Student: How does a nanobody grip a surface where exposed valine and isoleucine sit among serines and charges of both signs? The target is a DUF4258 domain-containing protein from the DPANN group.

Target sequence: MYETEDLYTYVDYICHIDTPRYKGLKIVPSISAMRDLMKHGKTLADAAEILENGHDAPRKRKKGVIERWADSGKKTFNAVAAMDYNEQAKEEVWVLVHFGKFTRKK

Starting nanobody: EVQLVESGGRLVRTGGSLRLSCAASGLSVSSHEISWFRQAPGKEREVVADINGIIDKTWHADFVKGRFTISRDNAKNTVYLQMNSLKPEDTAVYYCARLGGYGDKAYTHWGQGTQVTVSS

Here is the predicted structure of the unmutated complex.
């Protein structure tokens, strides 16, 4: 993984390595989600783990959008992905649109 | 088909303000990520700001932070760039672009550009 501030270089690196999947579809990051991942020292694979093995957020998103959480003590990581047609690959993908961390209140 | 059309670029004085518009058709700005880029003569294109319409999240490059604000109007299917405290260094052609791919071809649709010129 590059540690450069050049977001486009980091996106190119991630996209040319093995892209993780969720429910059979590729996961690709939005630019904003890449900034989120870098901010928290996480990877696209970490977000895929939350989508696969996490639990549903307590709120419903629009059709085609999912939000999954993974708890660690009082902290929660969340991933938000939207199903969209990818013009480059000519197939449906999950676009990771947000990745975050927050402290849950009891 | 997807089209993005920029408007609002003009000549302004240093310290002035200007609002650019990116009118979209063939896609909904509430369901996509739209970015503003700029390109000055002899320079590479650089991202200025983006808005993620799905989660209503914005980002601004450090060199415009506090001066430029990206926003949208879902009813008009339009993304805006409000530019305040303009400097001569902001002189460039401004483009809006839609994220629809990944890697070196992440931006699949571009507008024609609108010229902003900031005079001293």
């Amino acid at each position: 993984m590059y540690e450069t501030e050049d977001l486009y270089t980091y996106v190119d690196y991630i996209c040319h390595i093995d892209t993780p999947r969720y429910k059979g579809l590729k996961i690709v990051p939005s630019i904003s989600a890449m900034r989120d991942l870098m901010k928290h020292g996480k990877t696209l694979a970490d977000a895929a783990e939350i989508l696969e093995n996490g639990h549903d957020a307590p709120r419903k998103r629009k059709k085609g959008v999912i939000e999954r959480w993974a708890d660690s003590g009082k902290k929660t990581f969340n991933a938000v992905a939207a199903m969209d047609y990818n013009e480059q690959a000519k197939e449906e993908v999950w676009v990771l649109v947000h990745f975050g961390k927050f402290t849950r209140k009891k | 088909e997807v089209q993005l059309v920029e408007s609002g670029g003009r000549l302004v004085r240093t310290g002035g303000s200007l609002r650019l518009s990116c009118a979209a058709s063939g896609l909904s700005v509430s369901s996509h990520e739209i970015s503003w880029f700029r390109q000055a003569p002899g320079k590479e294109r650089e991202v200025v700001a983006d808005i993620n319409g799905i989660i209503d999240k914005t980002w601004h490059a450090d060199f415009v932070k506090g001066r430029f604000t990206i926003s949208r109007d879902n009813a008009k299917n339009t993304v805006y760039l409000q530019m305040n405290s303009l400097k001569p260094e902001d002189t460039a052609v401004y483009y809006c672009a839609r994220l629809g791919g990944y890697g070196d071809k992440a931006y699949t649709h571009w507008g024609q550009g609108t010229q902003v010129t900031v005079s001293s």

Tutor: It has to cover the greasy groups while giving the polar ones partners to replace the water they lose. Every structure and binding effect we discuss is computed, with nothing measured. Numbering runs sequentially along each chain, rather than by an antibody scheme. Each design is compared with the baseline, the best sequence so far.

Student: Is E33L/I55L/G103N expected to enhance affinity or reduce it?

Tutor: It is expected to reduce it greatly. In the baseline, binder E33 hydrogen-bonds to target S32, I55 rests against target V97 and H98, and G103 grazes target V11 and D12. The variant has no reliable placement. Leucine cannot make glutamate's hydrogen bonds, which may matter, but no substitution is isolated.

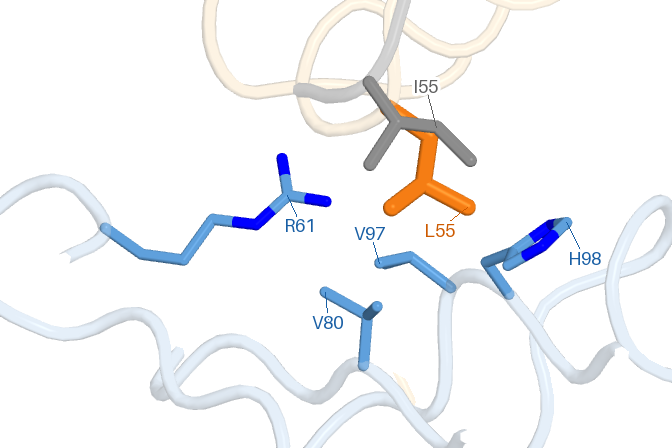
I55L overlaid on the baseline pose near target V97 and H98, with the old side chain gray, the new one orange and target residues blue. Dashes in these pictures mark polar contacts in a single prediction; the text counts only contacts that most of the models share.

Student: Is predicted binding gained or reduced with E33Y/R98K/G103N?

Tutor: Sharply reduced, with no dependable pose. This design alters both the partner of target S32 and binder R98, which forms salt bridges with target D84 and E87. Lysine keeps the charge but lacks arginine's forked tip. Either change could contribute, as could G103N.

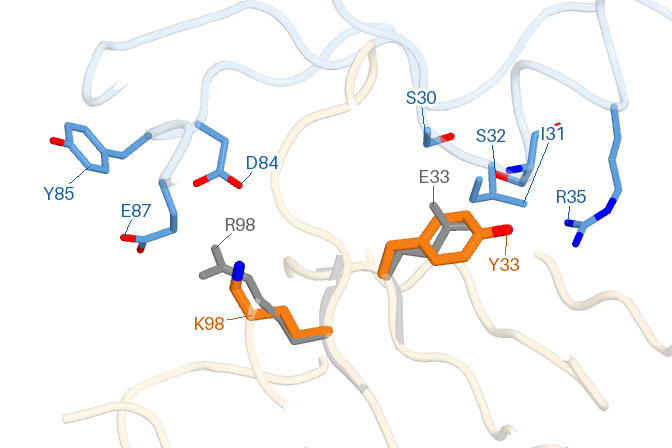
E33Y/R98K overlaid on the baseline pose, with target S32, D84 and E87.

Student: Tighter or looser predicted binding after T108F?

Tutor: Neither, really, so the baseline stays. Binder T108 lies against target E87, whereas phenylalanine finds no lasting partner. The pose shifts and binder R98 loses its bridge to E87, so the contacts alone don't explain the even result.

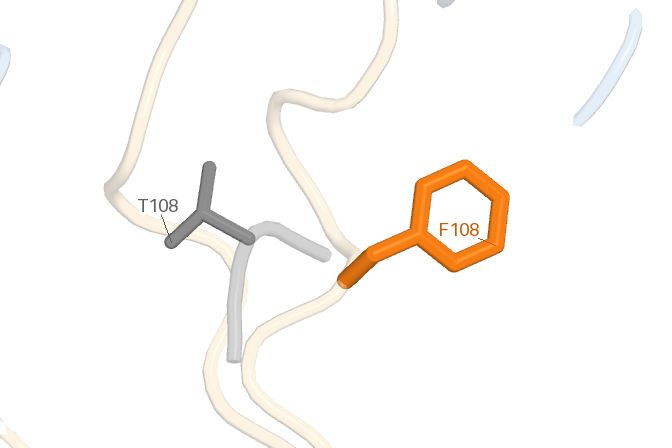
T108F with the old binder overlaid on the new pose and no target residue near enough to draw.

Student: Should N52L/I54V/G101Y raise affinity or lower it?

Tutor: It is predicted to raise it, and becomes the baseline. Binder position 52 trades hydrogen bonds with target S32 and the V97 backbone for packing against V97. Binder V54 still touches V97, loses target V65, and makes a backbone hydrogen bond to target K62. In CDR3, where glycine only skims the surface, Y101 meets target V28 and V95 and hydrogen-bonds to target D84. Covering these strand valines plausibly helps, but the pose shifts and the credit belongs to the set.

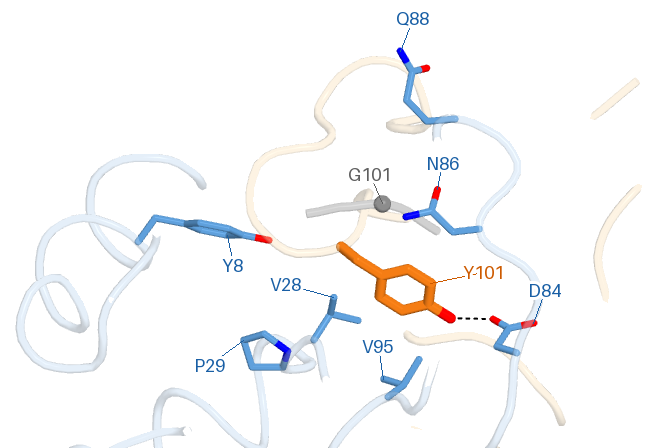
G101Y among target V28, D84 and V95.

Student: Does K57Q/Y102N gain or lose binding in the model?

Tutor: It loses a great deal, leaving no trustworthy pose. Binder K57 forms a salt bridge with target D36 and hydrogen-bonds to target S32, H98 and the V97 backbone, while binder Y102 only brushes target C15 and H16. Neutral glutamine cannot keep the bridge, making K57Q the likelier cause.

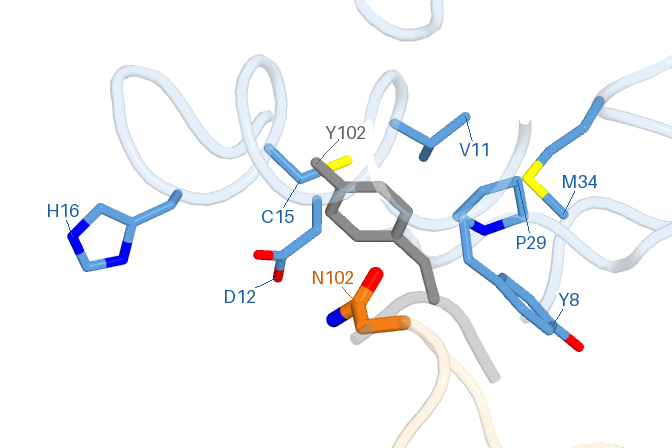
Y102N near target C15 and H16.

Student: Is the computed binding tighter or looser with K57G/Y101D?

Tutor: Much looser, and the binder cannot be placed with confidence. Glycine removes the lysine side chain and its polar network. Aspartate replaces a ring covering target V28 and V95 with a negative charge that target D84 might repel. Both changes could be costly.

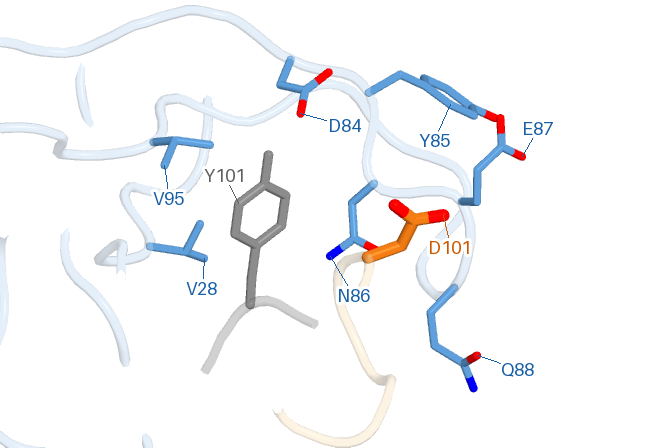
Y101D overlaid on the baseline pose beside target V28, D84 and V95.

Student: Is L52D/G103S expected to enhance or reduce affinity?

Tutor: Expected to reduce it. Binder L52 sits against target V97, which aspartate hardly reaches, and binder V54 loses its bond to target K62. Serine at 103 picks up target C15. A charge beside a hydrophobic residue is probably a poor exchange, though serine's effect is not separated.

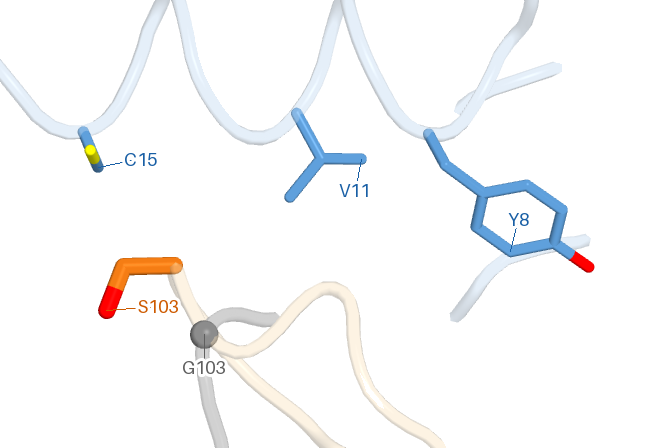
G103S with target Y8, V11 and C15.

Student: Is modelled binding gained or reduced with I55Y/G103Y/A106T?

Tutor: Reduced. Binder Y55 keeps isoleucine's contact with target V97, adds target V80 and H98, and hydrogen-bonds to target R61, but neighboring V54 comes off V97. Binder Y103 merely grazes the target, and position 106 stays free. Added contacts need not help; the bulk may disturb how the loops sit.

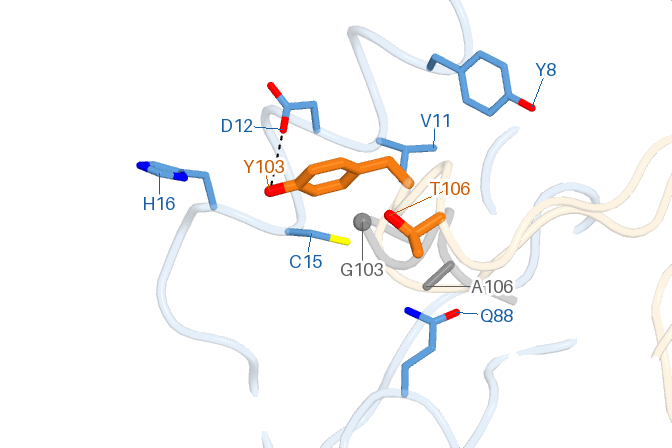
G103Y/A106T near target Y8, V11 and C15.

Student: Tighter or looser after the binder substitutions S30Y/K105N?

Tutor: Neither, by prediction, so they are not kept. Neither original side chain holds the target; afterward Y30 just brushes target K62 and N105 remains free. The pose shifts and binder V54 loses contacts, yet these peripheral changes seem tolerated.

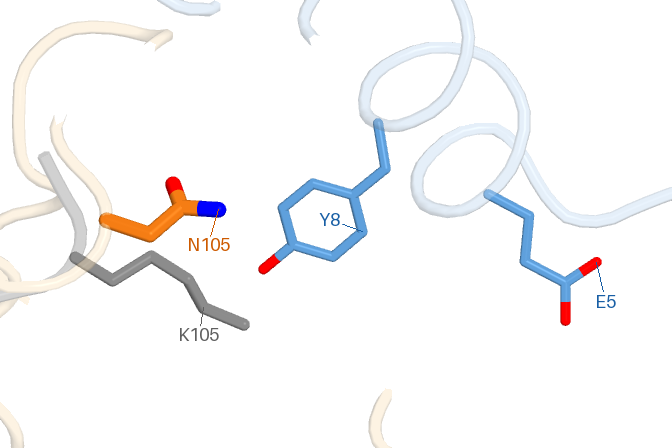
K105N with target E5 and Y8.

Student: Would I55L/W59Q/Y107N enhance or reduce predicted affinity?

Tutor: Reduce it severely, with no credible pose. In the baseline, binder I55 touches target V97, W59 lies against target R35, and Y107 contacts target E87 and Q88 and hydrogen-bonds to their backbone. Aromatic faces suit arginine's flat, charged group, and small amides offer far less surface. Losing both rings may explain the drop, though I55L could contribute.

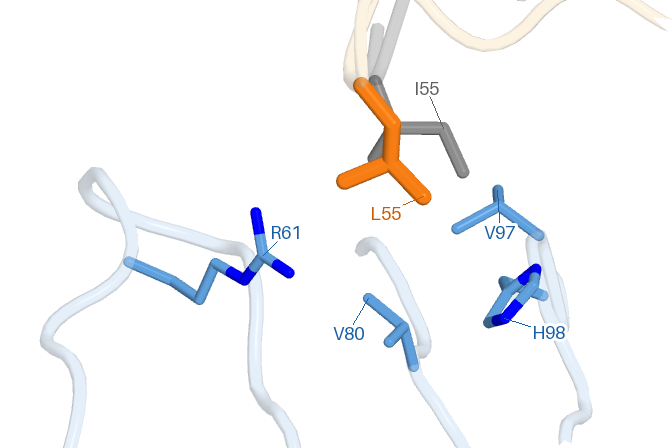
I55L beside target R61, V80, V97 and H98.

Student: Is binding predicted to be gained or reduced with K105R?

Tutor: Neither; it's about unchanged, and lysine stays. Unlike the lysine, arginine reaches the target, forming a salt bridge with E5 and leaning on Y8. An exposed ion pair may barely repay the cost of shedding water and ordering a long side chain.

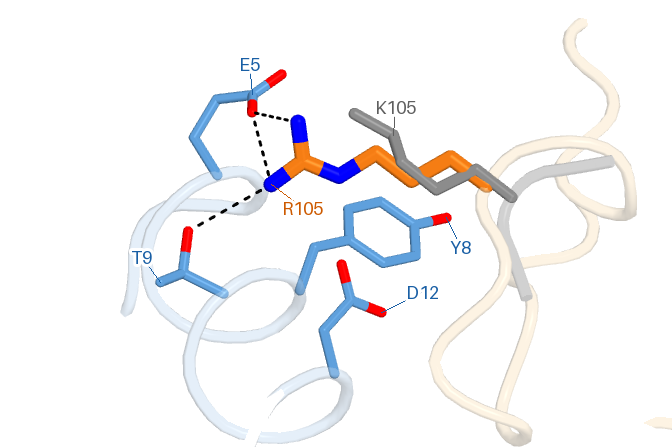
K105R near target E5 and Y8.

Student: Does the model bind tighter or looser after L52N/I55G?

Tutor: Looser. Both baseline side chains cover target V97. Asparagine hydrogen-bonds to its backbone instead, and glycine makes no lasting contact. The pose shifts, and binder K57 loses target S32. Uncovering V97 is a plausible cost.

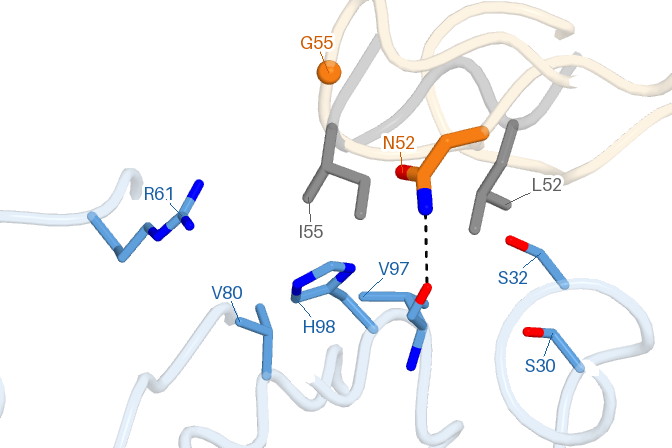
L52N/I55G with target S32, V97 and H98.

Student: Is L99F/T108F expected to be affinity-enhancing or affinity-reducing?

Tutor: Expected to be enhancing, and it becomes the baseline. Binder L99 touches target I31; F99 also reaches target V11 and S30. Position 108, disengaged in the preceding baseline, now meets target Y8. As the pose shifts, binder Y101 exchanges target D84 and V95 for P29, and binder D104 pairs with target K26. The rings appear to suit this hydrophobic, largely helical patch. T108F alone is neutral in the starting design, so any benefit from it probably depends on its surroundings.

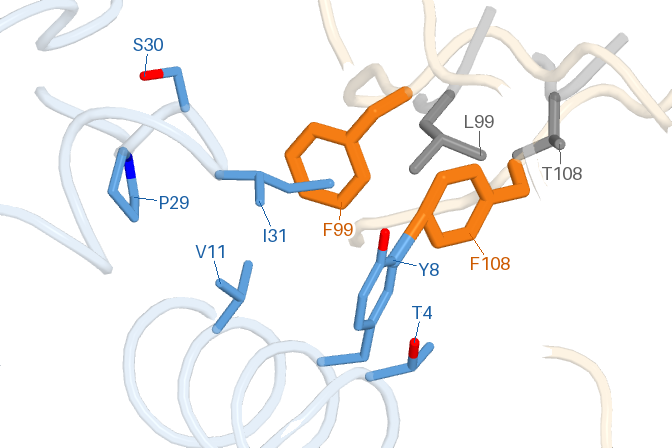
L99F/T108F among target Y8, V11, S30 and I31.

Student: Is computed binding gained or reduced with K57Y/Y101S?

Tutor: Greatly reduced, and the placement becomes uncertain. Tyrosine cannot replace lysine's charge opposite target D36. Serine keeps a hydroxyl but is probably too small to span target V11, C15, V28 and P29 as binder Y101 does. The two effects cannot be separated.

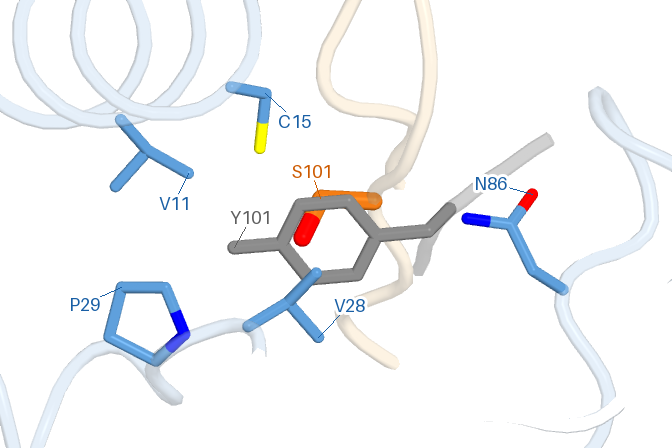
Y101S with target V11, C15, V28 and P29.

Student: Tighter or looser after G100Y?

Tutor: Predicted to be tighter, so it joins the baseline. Neither glycine nor tyrosine holds a steady target contact here, so local contacts don't explain it. Elsewhere, binder V47 and W59 engage target Y2, while binder Y101 loses target C15. Replacing a flexible glycine might restrain CDR3, but that is conjecture.

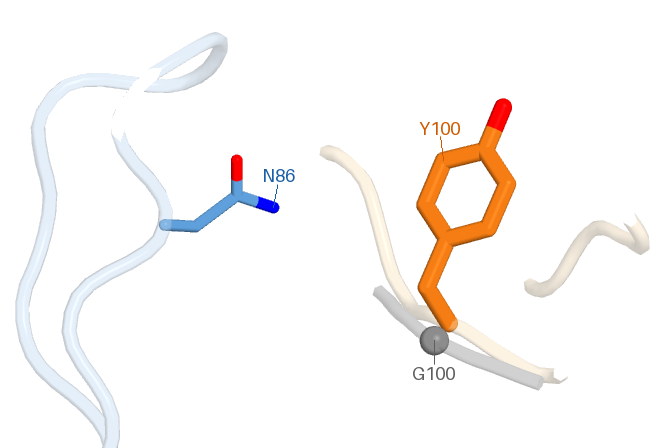
G100Y with target N86.

Student: Should L52N/I55V enhance affinity or reduce it?

Tutor: It is expected to reduce it. Both binder positions still touch target V97, and V55 adds target V80, but binder V47 loses its backbone pairing with target Y2. Polar asparagine and shorter valine may cover V97 less well, although the local contacts don't settle this.

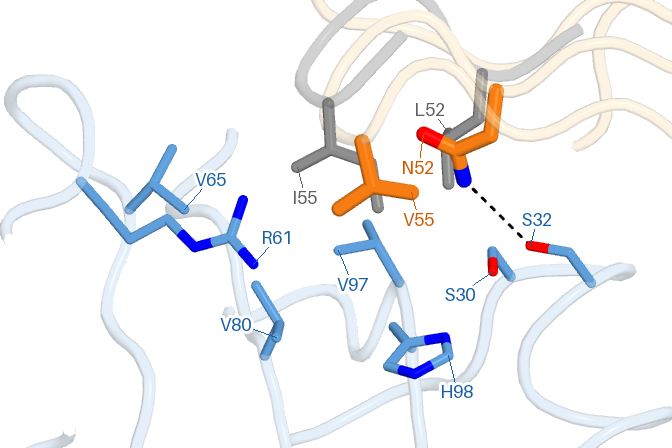
L52N/I55V near target S32, V80 and V97.

Student: Which design comes out best overall?

Tutor: The one carrying N52L/I54V/L99F/G100Y/G101Y/T108F. It is predicted to bind far better than the start, with moderate confidence in its modelled interface.

Final sequence: EVQLVESGGRLVRTGGSLRLSCAASGLSVSSHEISWFRQAPGKEREVVADILGVIDKTWHADFVKGRFTISRDNAKNTVYLQMNSLKPEDTAVYYCARFYYYGDKAYFHWGQGTQVTVSS

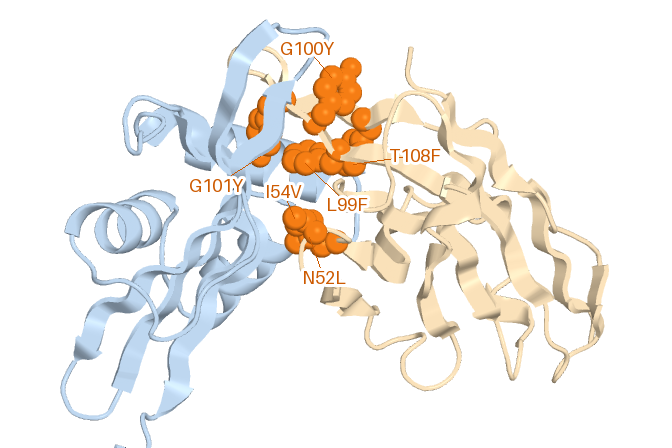
The final complex, with the target pale blue, the binder pale orange and side chains that differ from the start as orange spheres.

Student: What does this target want from a binder?

Tutor: The predictions favor hydrophobic cover around a preserved polar core. In that core, binder K57 supplies a positive charge for target D36, D50 a negative one for target R35, and E33 hydrogen bonds for the backbone of target I31 and S32. Binder W59 lays a broad ring against target R35 and Y2.

Around it, they favor aliphatic L52, V54 and I55 in CDR2, on or near target V97. In CDR3 they favor aromatics: F99 on target V11, I31 and M34, Y101 on target V11, V28 and P29, and F108 on target T4, L7, Y8 and I31. Binder Y100 seems to help indirectly, while framework R45 and V47 pair with the backbone of target T4 and Y2.

They disfavor designs that replace binder E33 or K57, put polar residues at 52, alter I55 or G103, or strip the rings from 59, 101 and 107, although all these warnings come from combined substitutions. An extra salt bridge at the rim, from binder position 105, brings no clear predicted gain.